# Shaping an antibody against a MOSC domain protein

The surface this antibody covers is a patch of strands and loops, with one helical contact, where charged side chains mix with glycines, alanines and prolines. It belongs to a MOSC domain-containing protein from an Acidimicrobiia bacterium.

Target: MAHVTGIHISEDTWPGRPHSVEEVEAIAGQGLVGDRKFGARRQISIVSTEELDEAAAKLGDAIPMGSTRRQITISEGRFTREPGSAIRLGDVVVEVAGDCSPCDEMEESVGPGARAALVQLGGVVGAIVEGGVIRVGDPVEFE

Starting antibody Fv: VH: EVQLVESGGGLVKPGGSLKLSCTASGFTFSKSWMSWVRQTPEKRLEWVAFILTDDDNPYYPDTVKGRFTISRDNAENTLYLQMSSLKSEDTAIYYCARSTPSSLDYWGLGTTLTVSS VL: DIQMTQSPSSLSASLGGRVTITCKASQDIRDVLAWYQHKPGKGPRLLIHYVYYLLPGIPSRFSGSGSGRDYSFSISNLEPEDVATYYCLQTLEDDSFGAGTKLELK

Structure prediction before any mutation:
């Protein structure tokens, strides 16, 4: 059963570092309170430990939680990445926009080779369609 | 069926003002993001405004910032574009479109603004 | 600002043929790219979003591909209803469209 294993919030864009929190308020149509993406079109990113473990194997090195700059880490699951699919995080519902493709800022954060290792393994981005509070330990459902 | 119907276009002199409206049906307007996009006489498409689910988060390109104001009335399922200090280069067909995180998935038929002396 | 360079500006092709239109972004747009069909007197119609996902009801003879800065859109087995102007759109930052490609039959 998938569950939220980490929440990382950053008030600033790169090179600002995300910090770990135990919970975050998610506002429908707007984003995660206190995060740099609040008010953006793609408001929330979700990555899974299952996909990150595969990426770490390709990289030949660890990928620390939060180093990819994705806000929500979940324990397991592989994303379909199709726009319009939904992910439930406790009471919060996220509409997937698509793949959270790796970028140069993410590679600077994780380390050399990370961009290639995270192709199709770096999670998804989306928007909040039902708000609430996301907490570490919350159940995750793919809908 | 999703429907978006624009209105309020017309002929305006340079420096004038005009307010466009877009009525929406067939979806939950209050939970949807909306955009205005215009097509110039040269057939180019240009984004001119974007708004999240309420009036607190409007976005504009520099070309219209300070002159255009996007707003919405969720009780009336209506999107607005208030335009002022109009210029000849604002002449276009103006479309209302529903925004998703990845695209503009439904558009109206447009309403025409002509800015001419 | 992300600029989208769309090529060609116009093209003519025969019924049953194949055409390809390209868009190049001024920077990596992370696959946040859509393709639209626009006919006079109508609103633009979304065909493809996120590079290659067809919208419901769009025939499979339409396709998209690409990554990073370089994206392509193809129509195979051209039909008369495909006469239109086609646009790419990026929505990663401050939505911007390609200049359009006018498709005509010859």

All structures and outcomes here are model predictions, untested by experiment.

Antibody residues carry HC (heavy chain) or LC (light chain), and residues without a prefix are the target's. Numbering is sequential along each chain. Each step is compared with the parent sequence, the best design so far.

## LC T91I+L92N

What happens when two neighbors in CDR-L3 change together?

Prediction: The pair is helpful and enters the parent sequence. LC I91 rests against R41 as the threonine did, and both positions keep their backbone hydrogen bonds to R42. Nearby, LC V32 now meets R42 and LC Y50 settles against D99. Isoleucine may suit the nonpolar stem of R41, but neither mutation can be credited alone.

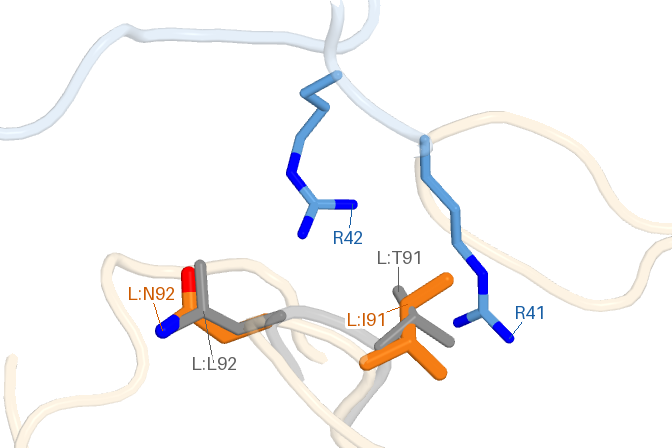
LC T91I+L92N beside R41 and R42, with old side chains gray, new ones orange and target residues blue. In every panel, a dashed line is a polar contact in that particular model; the discussion ignores those that don't recur across predictions.

## HC F50S

Can serine stand in for this CDR-H2 phenylalanine?

Prediction: Binding is weaker. The ring of HC F50 lies against R41, whereas serine hardly reaches it. An aromatic face is a good partner for arginine's flat, charged end, and losing it probably explains the decline.

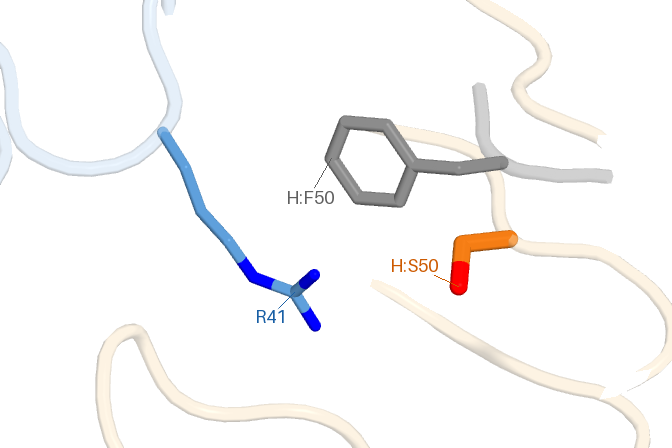
HC F50S shown with R41.

## HC P101I

How does isoleucine fare in place of proline in CDR-H3?

Prediction: It is very harmful. HC P101 touches A97 and hydrogen-bonds to R42 through its backbone, while the mutant has no reliably modelled position on the target. Proline may hold the loop in shape, or branched isoleucine may simply not fit.

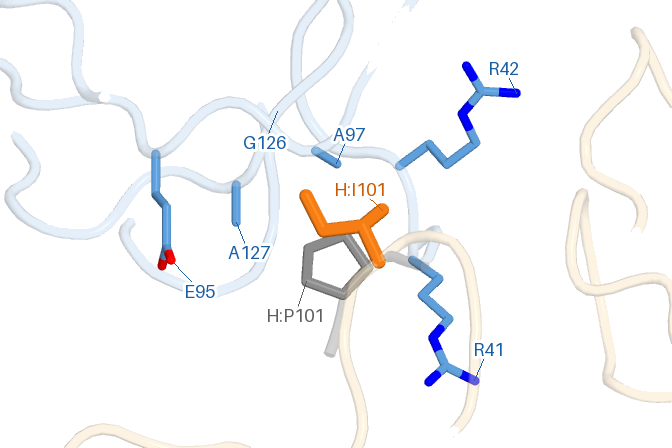
HC P101I among R41, R42, E95, A97, G126 and A127.

## HC D54E

Does it matter if this CDR-H2 acid grows by one carbon?

Prediction: The mutation is harmless but brings no gain, so the parent sequence stays. HC D54 hydrogen-bonds to Q30, and glutamate finds no lasting partner. That bond therefore seems dispensable, at least while the negative charge remains.

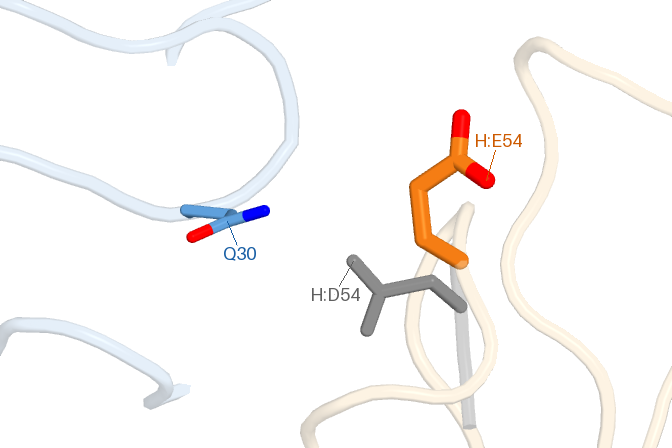
HC D54E next to Q30.

## HC N57R + LC Y53N

What follows from changing CDR-H2 and CDR-L2 at once?

Prediction: Binding is much weaker, and the arrangement of the complex becomes uncertain. HC N57 has no stable target contact in the parent sequence, while LC Y53 lies across E82 and P83. Losing a ring against proline could be costly, as could adding a long, positive arginine. This step cannot separate the two.

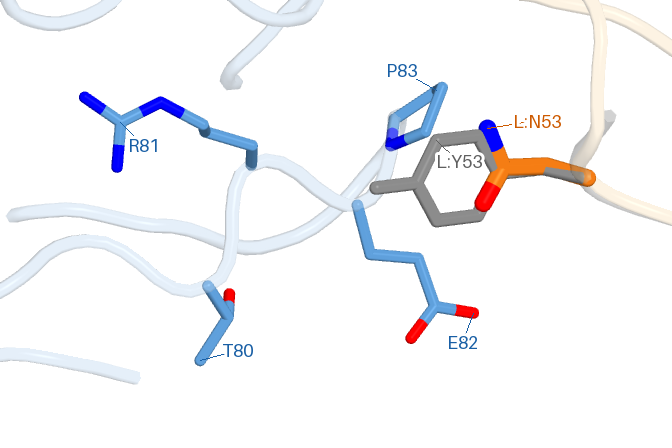
LC Y53N laid onto the parent's pose, with T80, R81, E82 and P83.

## LC D28L

What if an aspartate in CDR-L1 becomes leucine?

Prediction: The swap greatly weakens binding. LC D28 forms a salt bridge with the helical residue R115, and with leucine no dependable binding mode emerges. Leucine is similar in size but cannot pair with a charge, which suggests that the bridge helps position the light chain.

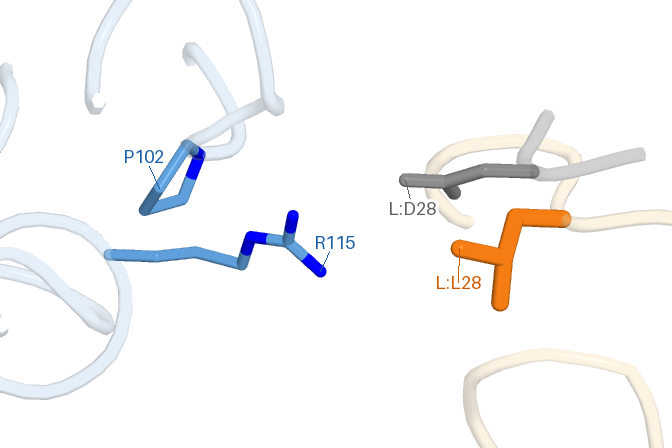
LC D28L near P102 and R115.

## LC R30Y

Is tyrosine a useful replacement for this CDR-L1 arginine?

Prediction: The change is harmful. Tyrosine keeps the contacts with S101 and C103 but loses arginine's hydrogen bond to the S101 backbone. Two like-charge pairings also disappear, LC R30 with R70 and LC D31 with D99. Removing them sounds attractive, yet the lost hydrogen bond may count for more.

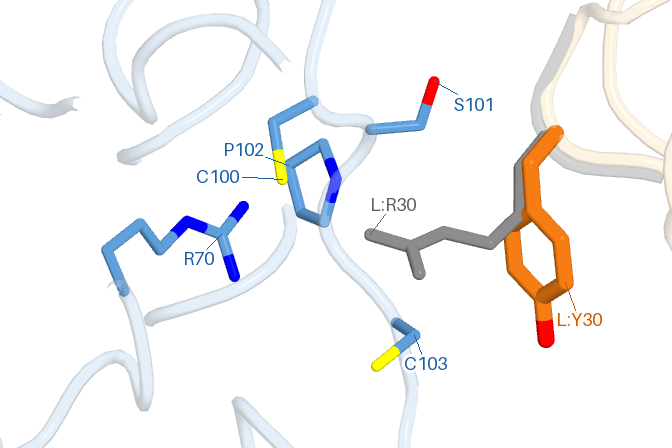
LC R30Y with R70, C100, S101, P102 and C103.

## LC R30G+D95I

How does the design respond to glycine in CDR-L1 together with isoleucine in CDR-L3?

Prediction: Binding is far weaker, and the antibody cannot be placed with confidence. Glycine has no side chain to reach S101 or C103, and isoleucine cannot reproduce the salt bridge from LC D95 to R41. Either loss, or both, could be responsible.

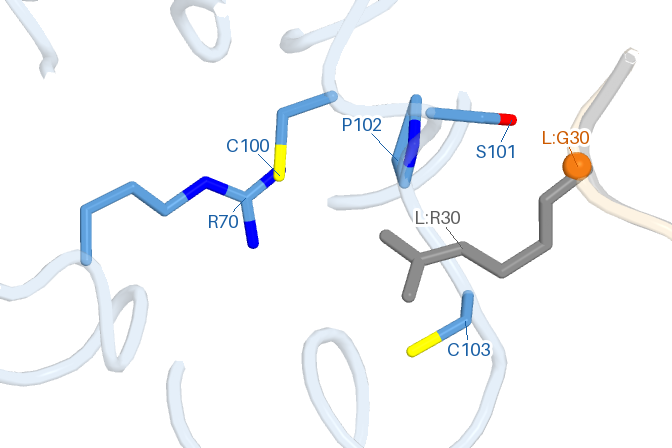
LC R30G laid onto the parent's pose, with R70, C100, S101, P102 and C103.

## LC D28G+V32H

What comes of shrinking one CDR-L1 residue and enlarging another?

Prediction: Together they weaken binding. The antibody sits differently on the target. Glycine gives up the salt bridge to R115, and histidine only grazes R42, where valine fits closely. The lost charge fits the result for LC D28L, although histidine may contribute too.

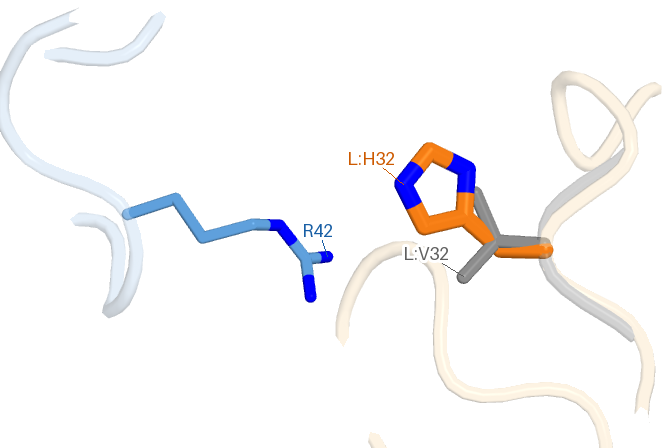
LC V32H near R42, with the parent antibody laid onto the new pose.

## LC V32Q

And what does glutamine do at that CDR-L1 valine?

Prediction: It is strongly harmful. Valine's contact with R42 gives way to a complex with no well-defined geometry. Glutamine and histidine are both larger and more polar than valine, so this spot probably prefers a compact, nonpolar side chain.

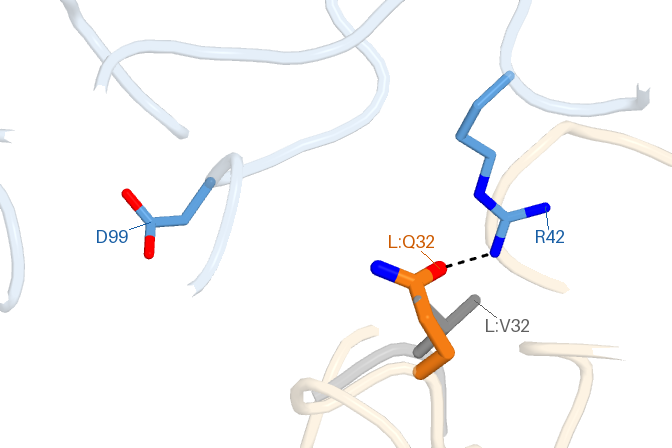
LC V32Q with R42 and D99.

## LC Y50G

What is the effect of removing this CDR-L2 side chain?

Prediction: Binding becomes much weaker. LC Y50 spreads over P83, A97, G98 and D99 and hydrogen-bonds to the D99 backbone, while glycine merely brushes P83. HC S102 picks up a contact with P83, but HC W33 loses one with G29. The tyrosine appears to fill a space that its neighbors cannot.

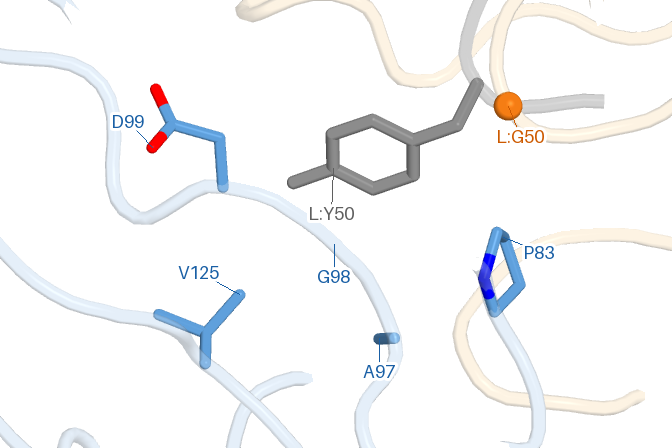
LC Y50G with P83, A97, G98, D99 and V125.

## LC Y50N

Would asparagine serve at the same position?

Prediction: It too is very harmful, leaving no trustworthy model of the complex. Asparagine can form hydrogen bonds but lacks tyrosine's reach and broad face. Both substitutions point to a need for a large ring over the stretch from A97 to D99.

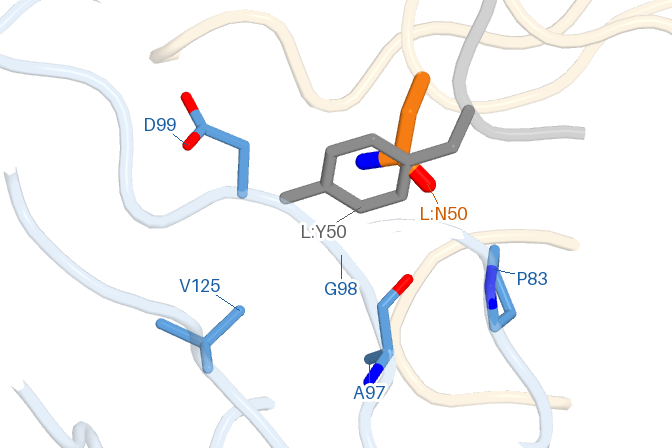
LC Y50N with P83, A97, G98, D99 and V125.

## HC T53L

How does leucine compare with threonine in CDR-H2?

Prediction: Leucine strengthens binding and is carried forward. Threonine only skims A28, G29 and Q30, whereas HC L53 sits against G29. Glycine leaves its backbone exposed, and a longer nonpolar side chain can plausibly cover it more fully.

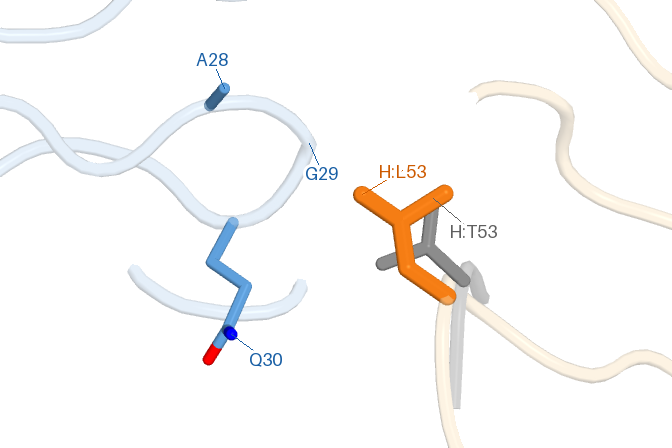
HC T53L beside A28, G29 and Q30.

## HC D54N

What if the neighboring aspartate becomes its amide?

Prediction: Binding is weaker. In the current parent sequence HC D54 makes only marginal contact with Q30, and so does asparagine, so contacts do not explain the result. Since glutamate is tolerated in the earlier step, the negative charge may be what matters.

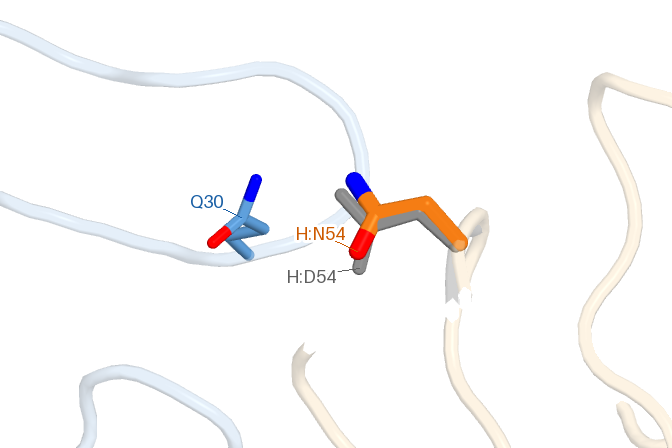
HC D54N next to Q30.

## HC W33F

How does phenylalanine perform in place of the CDR-H1 tryptophan?

Prediction: The mutation is helpful and joins the parent sequence. Phenylalanine keeps the contacts with G29, R41 and A127, giving up the one with Q43 and the hydrogen bond to the G29 backbone. Meanwhile HC N57 gains a hydrogen bond to Q30, and HC S102 meets A97. The smaller ring may let the neighboring loops settle closer.

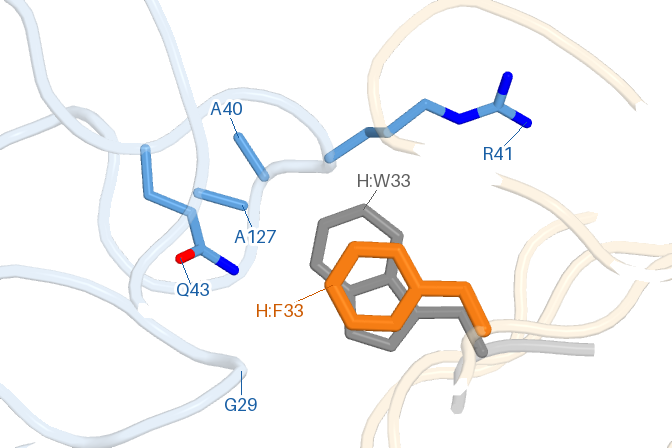
HC W33F among G29, A40, R41, Q43 and A127.

## HC L52M

Can methionine take over from this CDR-H2 leucine?

Prediction: It weakens binding. Leucine rests on G39, but methionine touches A40 instead. HC F33 also loses A127, and the hydrogen bond from HC N57 to Q30 disappears. The longer, unbranched chain seems to disturb the surrounding fit.

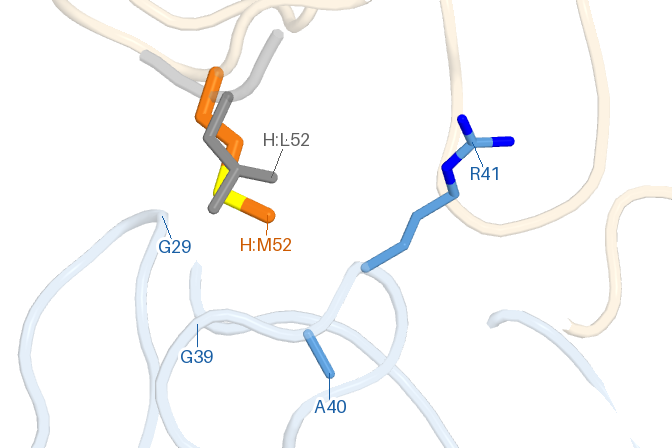
HC L52M with G29, G39, A40 and R41.

## The resulting design

The best design combines LC T91I+L92N with HC W33F+T53L. Its interface is confidently modelled, and its predicted binding is much stronger than that of the starting antibody.

Final sequence: VH: EVQLVESGGGLVKPGGSLKLSCTASGFTFSKSFMSWVRQTPEKRLEWVAFILLDDDNPYYPDTVKGRFTISRDNAENTLYLQMSSLKSEDTAIYYCARSTPSSLDYWGLGTTLTVSS VL: DIQMTQSPSSLSASLGGRVTITCKASQDIRDVLAWYQHKPGKGPRLLIHYVYYLLPGIPSRFSGSGSGRDYSFSISNLEPEDVATYYCLQINEDDSFGAGTKLELK

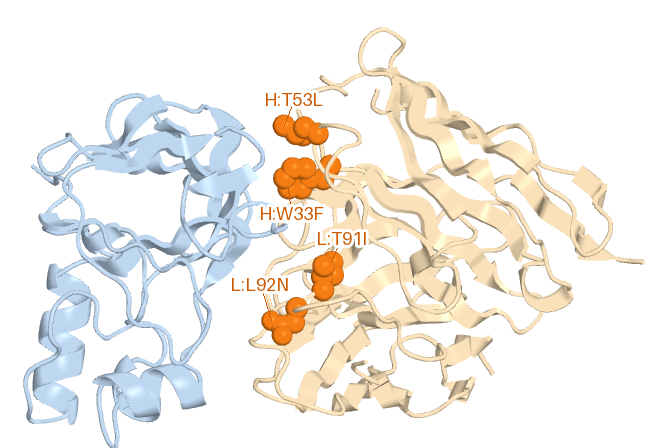
The whole final complex, with the target pale blue, the antibody pale orange and side chains that differ from the start as orange spheres.

## What this target wants

Around R41 and R42, the predictions favor rings and compact nonpolar side chains. Phenylalanines at HC 33 and HC 50 meet R41, while LC V32 lies against R42 and HC P101 offers it a backbone hydrogen bond. LC I91 and LC N92 are supported as a pair. LC D95 supplies a salt bridge to R41, though it is never changed alone.

Elsewhere, they favor tyrosine at LC 50 over P83 and A97 to D99, aspartate at LC 28 facing R115, and arginine at LC 30 reaching the S101 backbone. Leucines at HC 52 and HC 53 suit the exposed glycines G39 and G29, and HC 54 does best with an acid.

The changes to avoid are stripping the ring from either chain's position 50, replacing HC P101 with isoleucine, neutralizing LC D28 or HC D54, putting a larger polar residue at LC 32, and lengthening HC L52 to methionine. In these models, the fit of neighboring loops can outweigh a single hydrogen bond, so judge each mutation by its surroundings as well as its own contacts.